The target is a DUF5675 family protein from Algoriphagus.

Target sequence: MNRLILNREVKSLIQTQGRFRLMDKHGQCIYECYTLELPWMDNQVGKSCIPPGEYRLAHRRSPKYGDHIHVMEVPGRSYILIHPANFVTQLRGCIAVGEKRMDINGDGVPDVANSRKALERLLPLISNGDKLIVL

Starting minibinder sequence: MSDKEVEKLKKELEKAYKKKDKKKFKKVVQTFYSSYGIPFKDKDFTTRGMAQKLDEVLKQNKNLSEETKKLMQLMYAEGILLFRQ

The two are predicted to dock like this:
Amino acid sequence: MNRLILNREVKSLIQTQGRFRLMDKHGQCIYECYTLELPWMDNQVGKSCIPPGEYRLAHRRSPKYGDHIHVMEVPGRSYILIHPANFVTQLRGCIAVGEKRMDINGDGVPDVANSRKALERLLPLISNGDKLIVL
Amino acid sequence: MSDKEVEKLKKELEKAYKKKDKKKFKKVVQTFYSSYGIPFKDKDFTTRGMAQKLDEVLKQNKNLSEETKKLMQLMYAEGILLFRQ
């Protein structure tokens, strides 16, 4: 069973920058990408990233995002997803992934790039029931 | 700005946000930033403008209280939701 580790590296008043590291059952890192989340705002719906802790993952599909990942059983939250997005303004508590950190829209705030490609590479490595560990 | 003044602005901000009262929301934001000598015009209510003004306060003021930083964070988060284009 694989374990997806979210390490939150830079925490500002307007966003949280991090990395996913996917660890296999032998403890080896088999995939890594950047993440983008809202700042911590007391787990408030629509304003906050999710609490540190352990969550189960499941594959999900929707017209908006295609194939993506559901982060299940987050206290006080629903529909927390790992989905394609480039900017924190596109998030309401979900986790965006990307292959690069860069300031795409020139606002002086780092974004994530190649988000759909990063997710497409992550998806086949995740099975339903795999764990997300948010540090 | 004192923690009591910050709390008063926070209450006014949340009231304006719940009512979707853009004019009152802008006034609270402008009142806050004017206390730091930073003008905040109508055209600054964009993702870029709000982030730039927030950064300006942080660069000029290294000893902001946690309550002040929470208000700044809230003004940004709710401003993005209220004025997004």

The structures and binding effects described here, however plausible, are computed and have not been measured.

## Trial 1

The swaps T47V/Y76W alter binder helices 3 and 4, where Thr47 rests against target Thr89 and Tyr76 against target Ile14. Predicted binding is stronger, and this variant becomes the parent sequence, the running best on which further swaps are made. Both contacts persist, and Trp76 adds a hydrogen bond to the Ile14 backbone, a plausible but not isolated source of the gain.

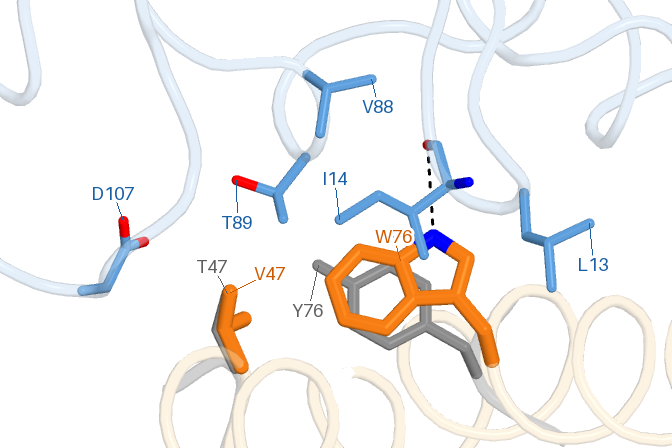
T47V/Y76W near target Ile14 and Thr89, with old side chains gray, new ones orange and target residues blue. Only one of the repeated predictions is pictured each time, with dashes for its possible hydrogen bonds; a bond that most other predictions lack is treated as absent in the text.

## Trial 2

In Y17F/L54F/L81K, binder Tyr17 only grazes target Lys47, Leu54 lies on target Leu13 and Ile14, and Leu81 meets target Lys47 and Arg92. The variant is dropped because predicted binding is weaker. Phe17 makes no lasting contact, Phe54 keeps the same partners, and Lys81 hydrogen-bonds to the target Gly46 backbone while bringing positive charge near Arg92. These contacts do not single out a cause.

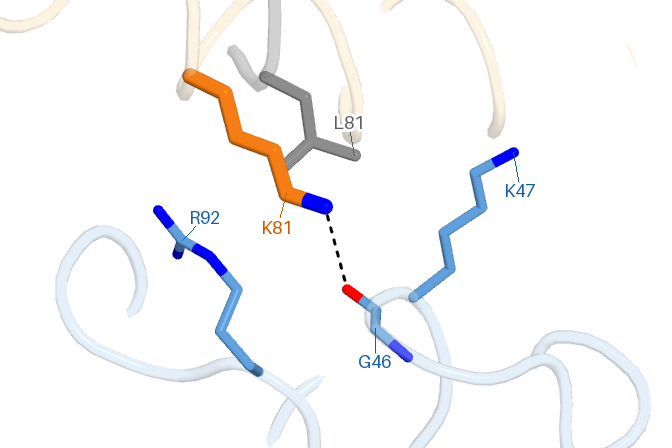
L81K beside target Gly46, Lys47 and Arg92.

## Trial 3

A51L/Q73M replaces binder Ala51, at the fringe of target Ile14 and Val109, and Gln73, which contacts target Leu13 and Met41 and hydrogen-bonds to the Leu13 backbone. Predicted binding is far weaker, with no reliable placement of the binder. Methionine cannot reproduce the amide's hydrogen bond, though the larger Leu51 may also contribute.

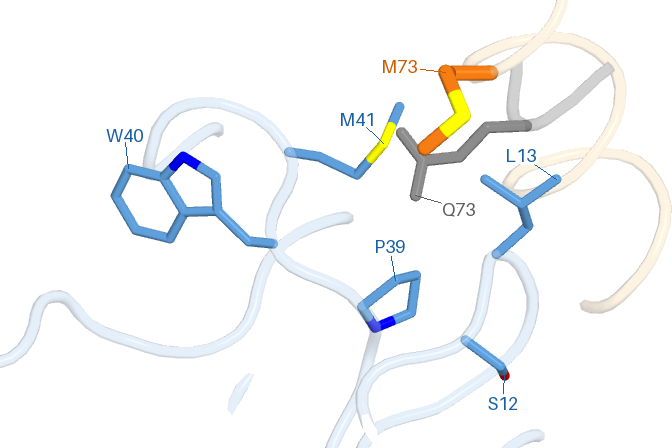
Q73M among target Leu13, Pro39, Trp40 and Met41.

## Trial 4

Y17R/R48K/Q73S changes the binder's peripheral Tyr17, its Gln73 on target Leu13, and its Arg48, which lies against target Asp107 and hydrogen-bonds to the Gly106 backbone. The result is much weaker predicted binding and an uncertain complex. Serine may be too short to reach the backbone as glutamine does.

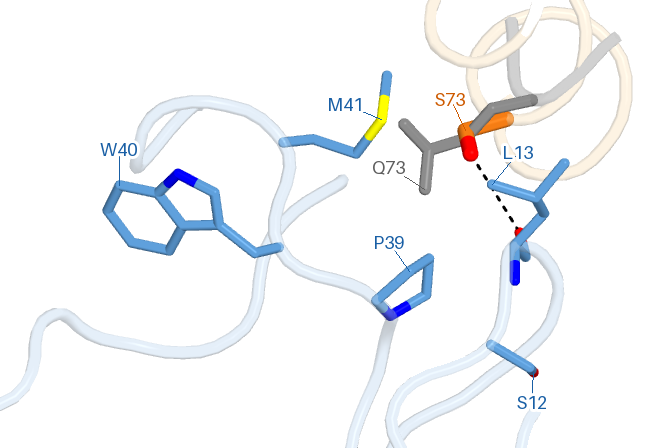
Q73S with target Leu13, Pro39 and Met41.

## Trial 5

A51F/K69L enlarges binder Ala51, near target Ile14 and Val109, and removes the charge of Lys69, which leans on target Leu13. Predicted binding is weaker, so the parent sequence stays. Phe51 packs against both neighbours and Leu69 retains Leu13, but Trp76 loses its hydrogen bond, Val47 leaves target Thr89 and Arg48 stops packing against target Asp107. The added bulk may shift the binder.

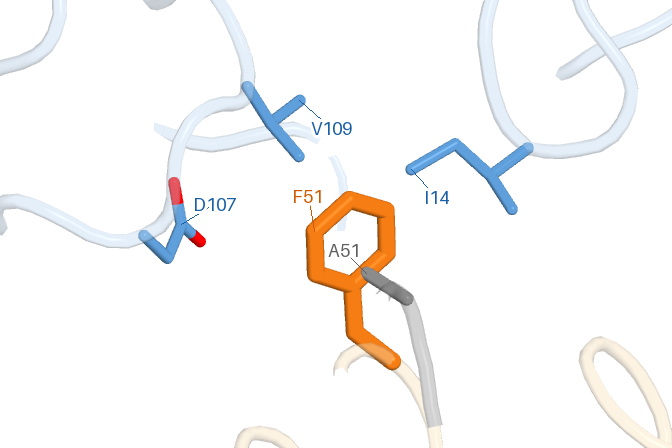
A51F beside target Ile14, Asp107 and Val109.

## Trial 6

Both swaps in R48K/L54R fall in binder helix 3, where Arg48 engages target Gly106 and Asp107, and Leu54 covers target Leu13 and Ile14. Predicted binding weakens sharply, leaving no dependable pose. A charged arginine probably suits that hydrophobic pair poorly, although the effect of Lys48 cannot be separated.

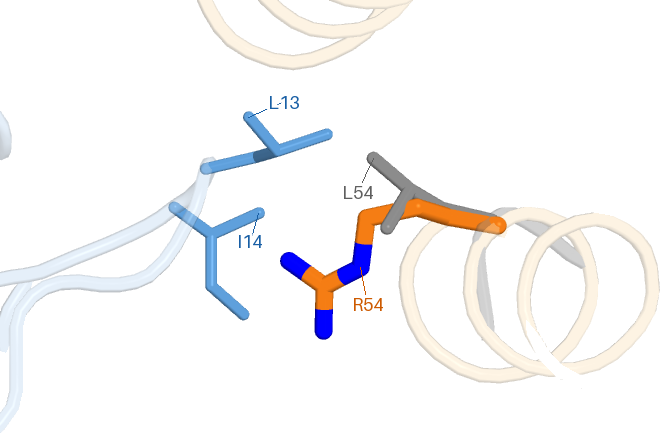
L54R overlaid on the parent sequence's pose, near target Leu13 and Ile14.

## Trial 7

Q73L/W76Y replaces binder Gln73 and Trp76, which hydrogen-bond to the backbone of target Leu13 and Ile14, respectively. Binding is predicted to be far weaker, and the binder finds no convincing position. Since the starting design accommodates Tyr76, the nonpolar Leu73 is the likelier cause.

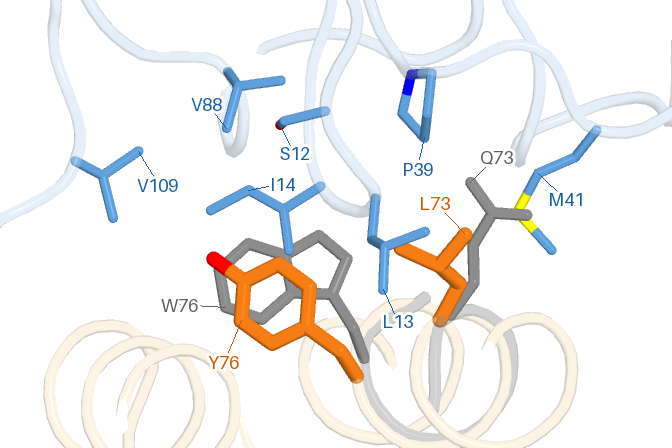
Q73L/W76Y overlaid on the parent sequence's pose, around target Leu13, Ile14 and Met41.

## Trial 8

V47T/R48A/R84A changes binder Val47, on target Thr89; Arg48, bonded to target Gly106; and the loop residue Arg84, which hydrogen-bonds to the Thr89 backbone near the like-charged target Arg92. Predicted binding is essentially unchanged, and the parent sequence is retained. Thr47 only brushes the target, Ala48 still meets target Asp107, and Ala84 has no stable contact. Neither arginine appears essential, though reduced repulsion may offset the lost bonds.

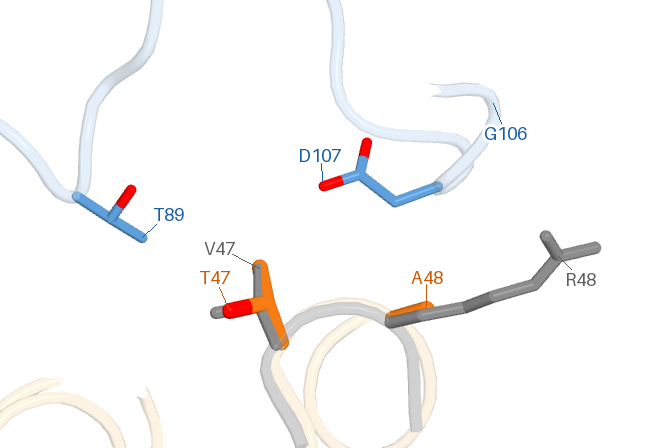
V47T/R48A near target Thr89, Gly106 and Asp107.

## Trial 9

R48M/E78W replaces binder Arg48, at target Gly106 and Asp107, and Glu78, which forms a salt bridge with target Lys47. Predicted binding is much weaker, and no trustworthy complex emerges. Given that alanine is tolerated at position 48 in trial 8, suspicion falls on the bulky, uncharged tryptophan facing Lys47.

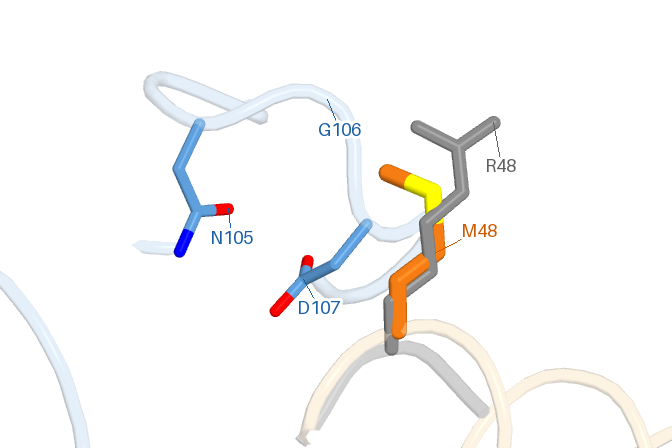
R48M beside target Asn105, Gly106 and Asp107.

## Trial 10

L58Q/W76F/L81R alters binder Leu58, on target Leu13; Trp76, packed and hydrogen-bonded at target Ile14; and Leu81, against target Lys47 and Arg92. Predicted binding is far stronger, making this the new parent sequence. Gln58 keeps Leu13, Phe76 keeps Ile14 without the hydrogen bond, and Arg81 bonds to the target Gly46 backbone while packing against Arg92 despite their like charges.

Binder Glu14 and Lys70 gain salt bridges to target Lys47 and Asp42, respectively, while binder Val47 trades target Thr89 for Asp107. The gain may reflect this broader resettling, since Lys81 makes the same contacts as Arg81 in the weaker variant of trial 2.

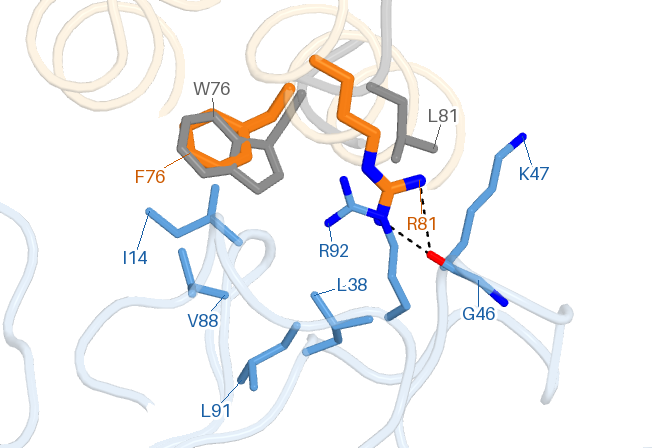
W76F/L81R with target Ile14, Gly46, Leu91 and Arg92.

## Trial 11

Q73E/F76Y changes binder Gln73, now hydrogen-bonded to the backbone of target Leu13 and Trp40, and Phe76, on target Ile14. Far weaker binding is predicted, with the pose unresolved. Glutamate has glutamine's shape but cannot donate a hydrogen bond, which may matter here, as may the added hydroxyl of Tyr76.

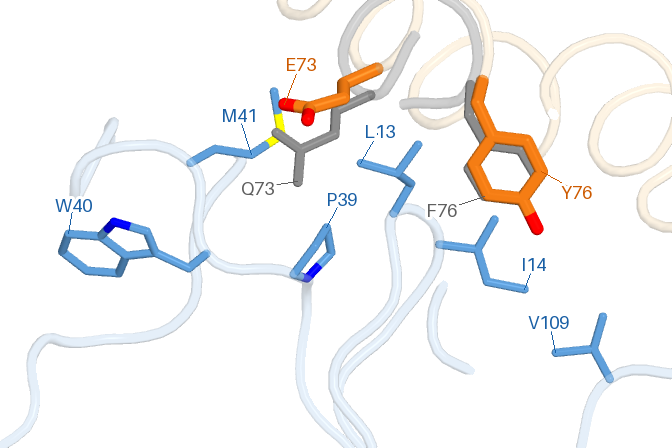
Q73E/F76Y among target Leu13, Ile14, Trp40 and Met41.

## Trial 12

K69F/K70E replaces adjacent lysines in binder helix 4, one resting on target Leu13 and the other paired with target Asp42. Predicted binding falls steeply, and the binder's position becomes uncertain. Glu70 would turn attraction to Asp42 into repulsion, and Phe69 may add crowding.

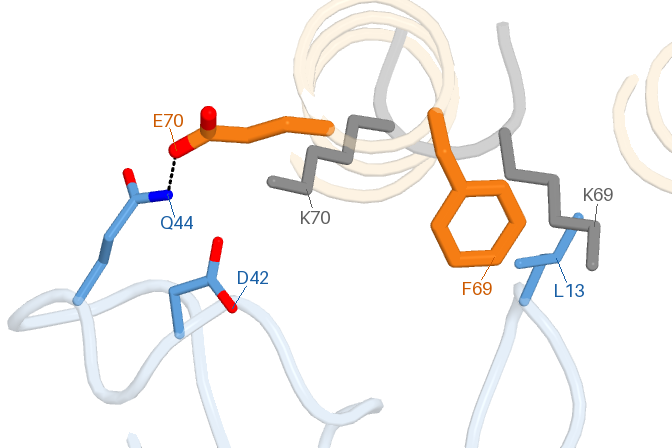
K69F/K70E near target Leu13, Asp42 and Gln44.

## Trial 13

A51H/Q58F/F76Y enlarges binder Ala51, near target Ile14 and Val109; Gln58, on target Leu13; and Phe76, on Ile14. The variant has much weaker predicted binding and no credible pose. Together, the larger side chains may overfill the space around these target residues.

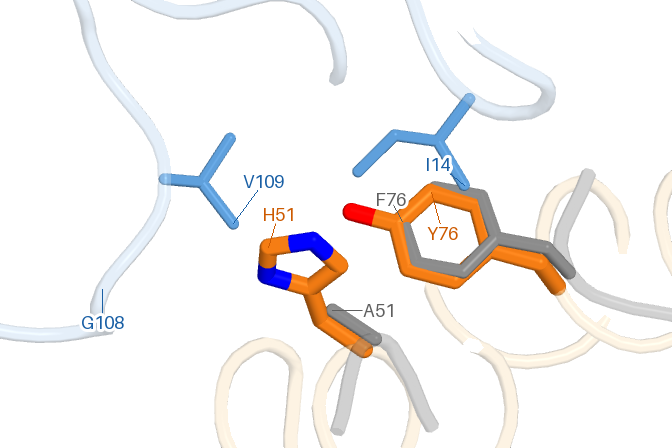
A51H/F76Y beside target Ile14, Gly108 and Val109.

## Trial 14

F76I/A77E/R81N changes binder Phe76, on target Ile14; Ala77, just reaching target Met41; and Arg81, at target Gly46 and Arg92. Predicted binding is far weaker, without a well-defined complex. Losing the ring, placing a charge beside methionine and shortening the reach toward Gly46 could each contribute.

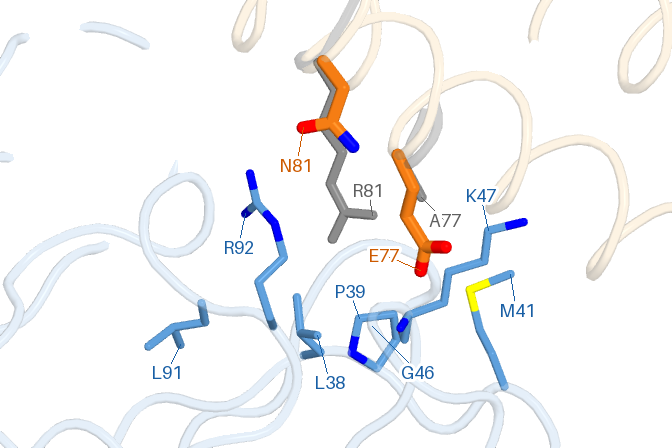
A77E/R81N overlaid on the parent sequence's pose, near target Met41, Gly46 and Arg92.

## Trial 15

K70N/Q73L replaces binder Lys70, salt-bridged to target Asp42, and Gln73, bonded to the backbone of target Leu13 and Trp40. Binding is predicted to weaken greatly, and no reliable pose remains. Asparagine cannot form the salt bridge, nor leucine those hydrogen bonds, so the loss of polar anchors is a likely explanation.

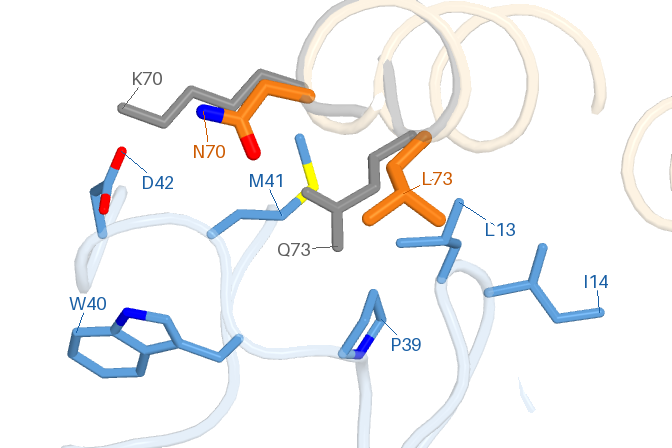
K70N/Q73L overlaid on the parent sequence's pose, with target Leu13, Trp40 and Asp42.

## Trial 16

In L74F/E78R, binder Leu74 contacts target Met41 and Lys47, and Glu78 pairs with the same lysine. Predicted binding is much weaker, with placement in doubt. Arg78 would confront Lys47 with a like charge, while Phe74 may be too large for its site.

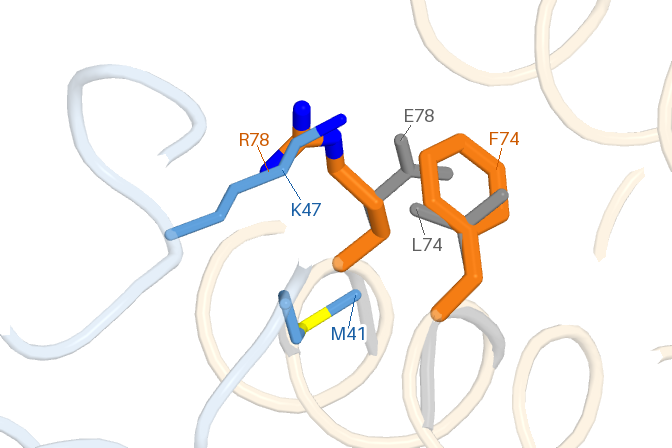
L74F/E78R overlaid on the parent sequence's pose, beside target Met41 and Lys47.

## Trial 17

K69Y/Q73L/A77D runs along one face of binder helix 4, where Lys69 touches target Leu13, Gln73 bonds to the target backbone, and Ala77 skims target Met41. The outcome is far weaker predicted binding and no settled pose. Loss of the glutamine amide is again a suspect, along with the new charge near Met41.

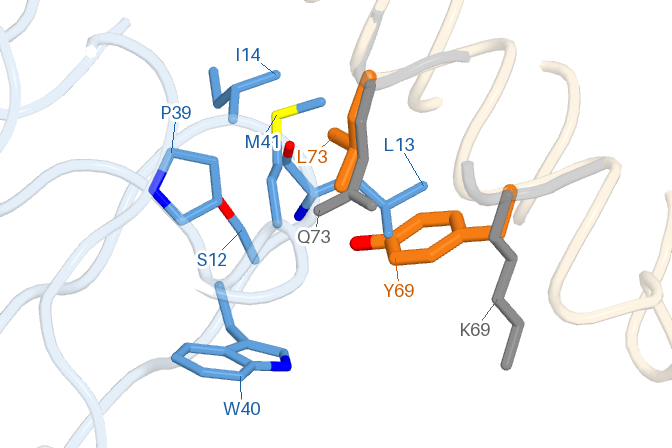
K69Y/Q73L overlaid on the parent sequence's pose, around target Leu13, Trp40 and Met41.

## Trial 18

A77L/I80V enlarges binder Ala77, at the edge of target Met41, and trims Ile80, on target Thr89. Predicted binding is stronger, and both swaps enter the parent sequence. Leu77 reaches target Lys47 and Val80 retains Thr89, although Glu78 loses its salt bridge and Gln73 its bond to target Trp40. Better nonpolar packing, perhaps along the lysine's hydrocarbon stem, may outweigh those losses.

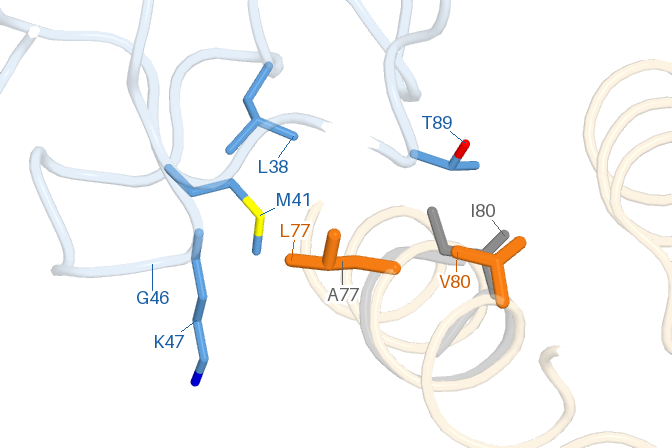
A77L/I80V with target Met41, Lys47 and Thr89.

## Trial 19

F76M/L77V replaces binder Phe76, on target Ile14, and Leu77, on target Lys47. The variant is rejected, with far weaker predicted binding and no dependable complex. Methionine lacks the flat ring, and valine is shorter and less suited to a helix than leucine, so either swap could loosen the fit.

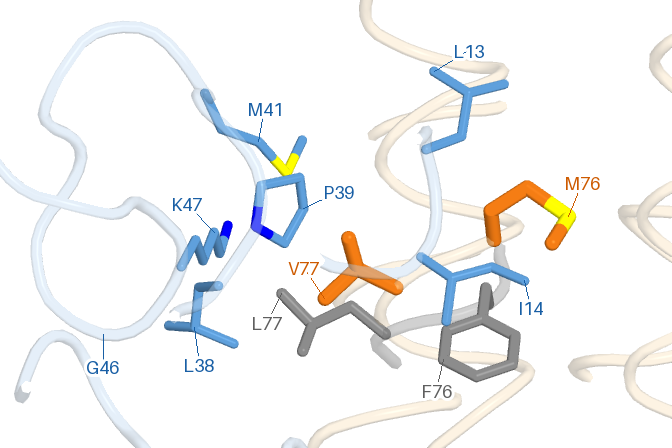
F76M/L77V near target Ile14, Met41 and Lys47.

## Final design

The best design comes from trial 18 and carries T47V/L58Q/Y76F/A77L/I80V/L81R relative to the start. Its predicted binding is far stronger than the starting design's, and its interface is modelled with confidence.

Final sequence: MSDKEVEKLKKELEKAYKKKDKKKFKKVVQTFYSSYGIPFKDKDFTVRGMAQKLDEVQKQNKNLSEETKKLMQLMFLEGVRLFRQ

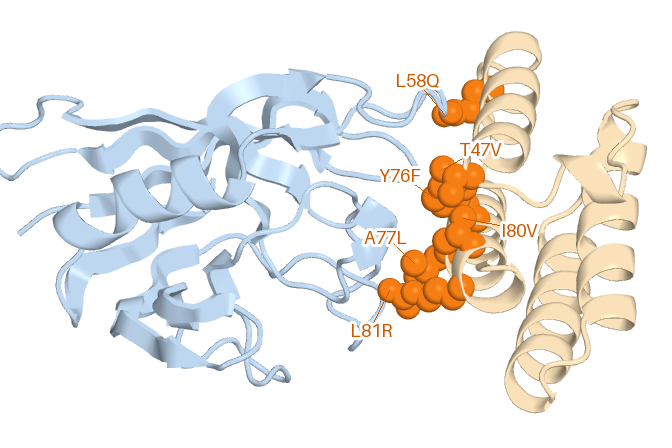
The final complex, with the target pale blue, the binder pale orange and side chains that differ from the start as orange spheres.

## What the predictions favor

The site consists mostly of target loops, engaged chiefly by binder helix 4 with support from helix 3. Around target Leu13 and Ile14, the predictions favor binder Leu54, an aromatic residue at 76 (phenylalanine in the best design) and a small residue at 51, with Gln58, Lys69 and Met72 also contacting Leu13. Binder Gln73 supplies a hydrogen bond to the Leu13 backbone, and every variant replacing it has far weaker predicted binding, though always alongside other swaps.

Near target Met41 and Lys47, the favored binder residues are Leu74 and Leu77, with Val80 against target Thr89. Binder Lys70 and Glu14 complement the charges of target Asp42 and Lys47, respectively. The long, polar binder Arg81 reaches the backbone of target Gly46 and Leu91 despite the nearby Arg92, whereas binder Arg48 and Arg84 appear dispensable.

The predictions argue against charge at binder positions 54 and 77, bulk at 51, nonaromatic residues at 76, an acid at 70, and tryptophan or arginine at 78. Because every trial combines swaps, each of these preferences remains an inference.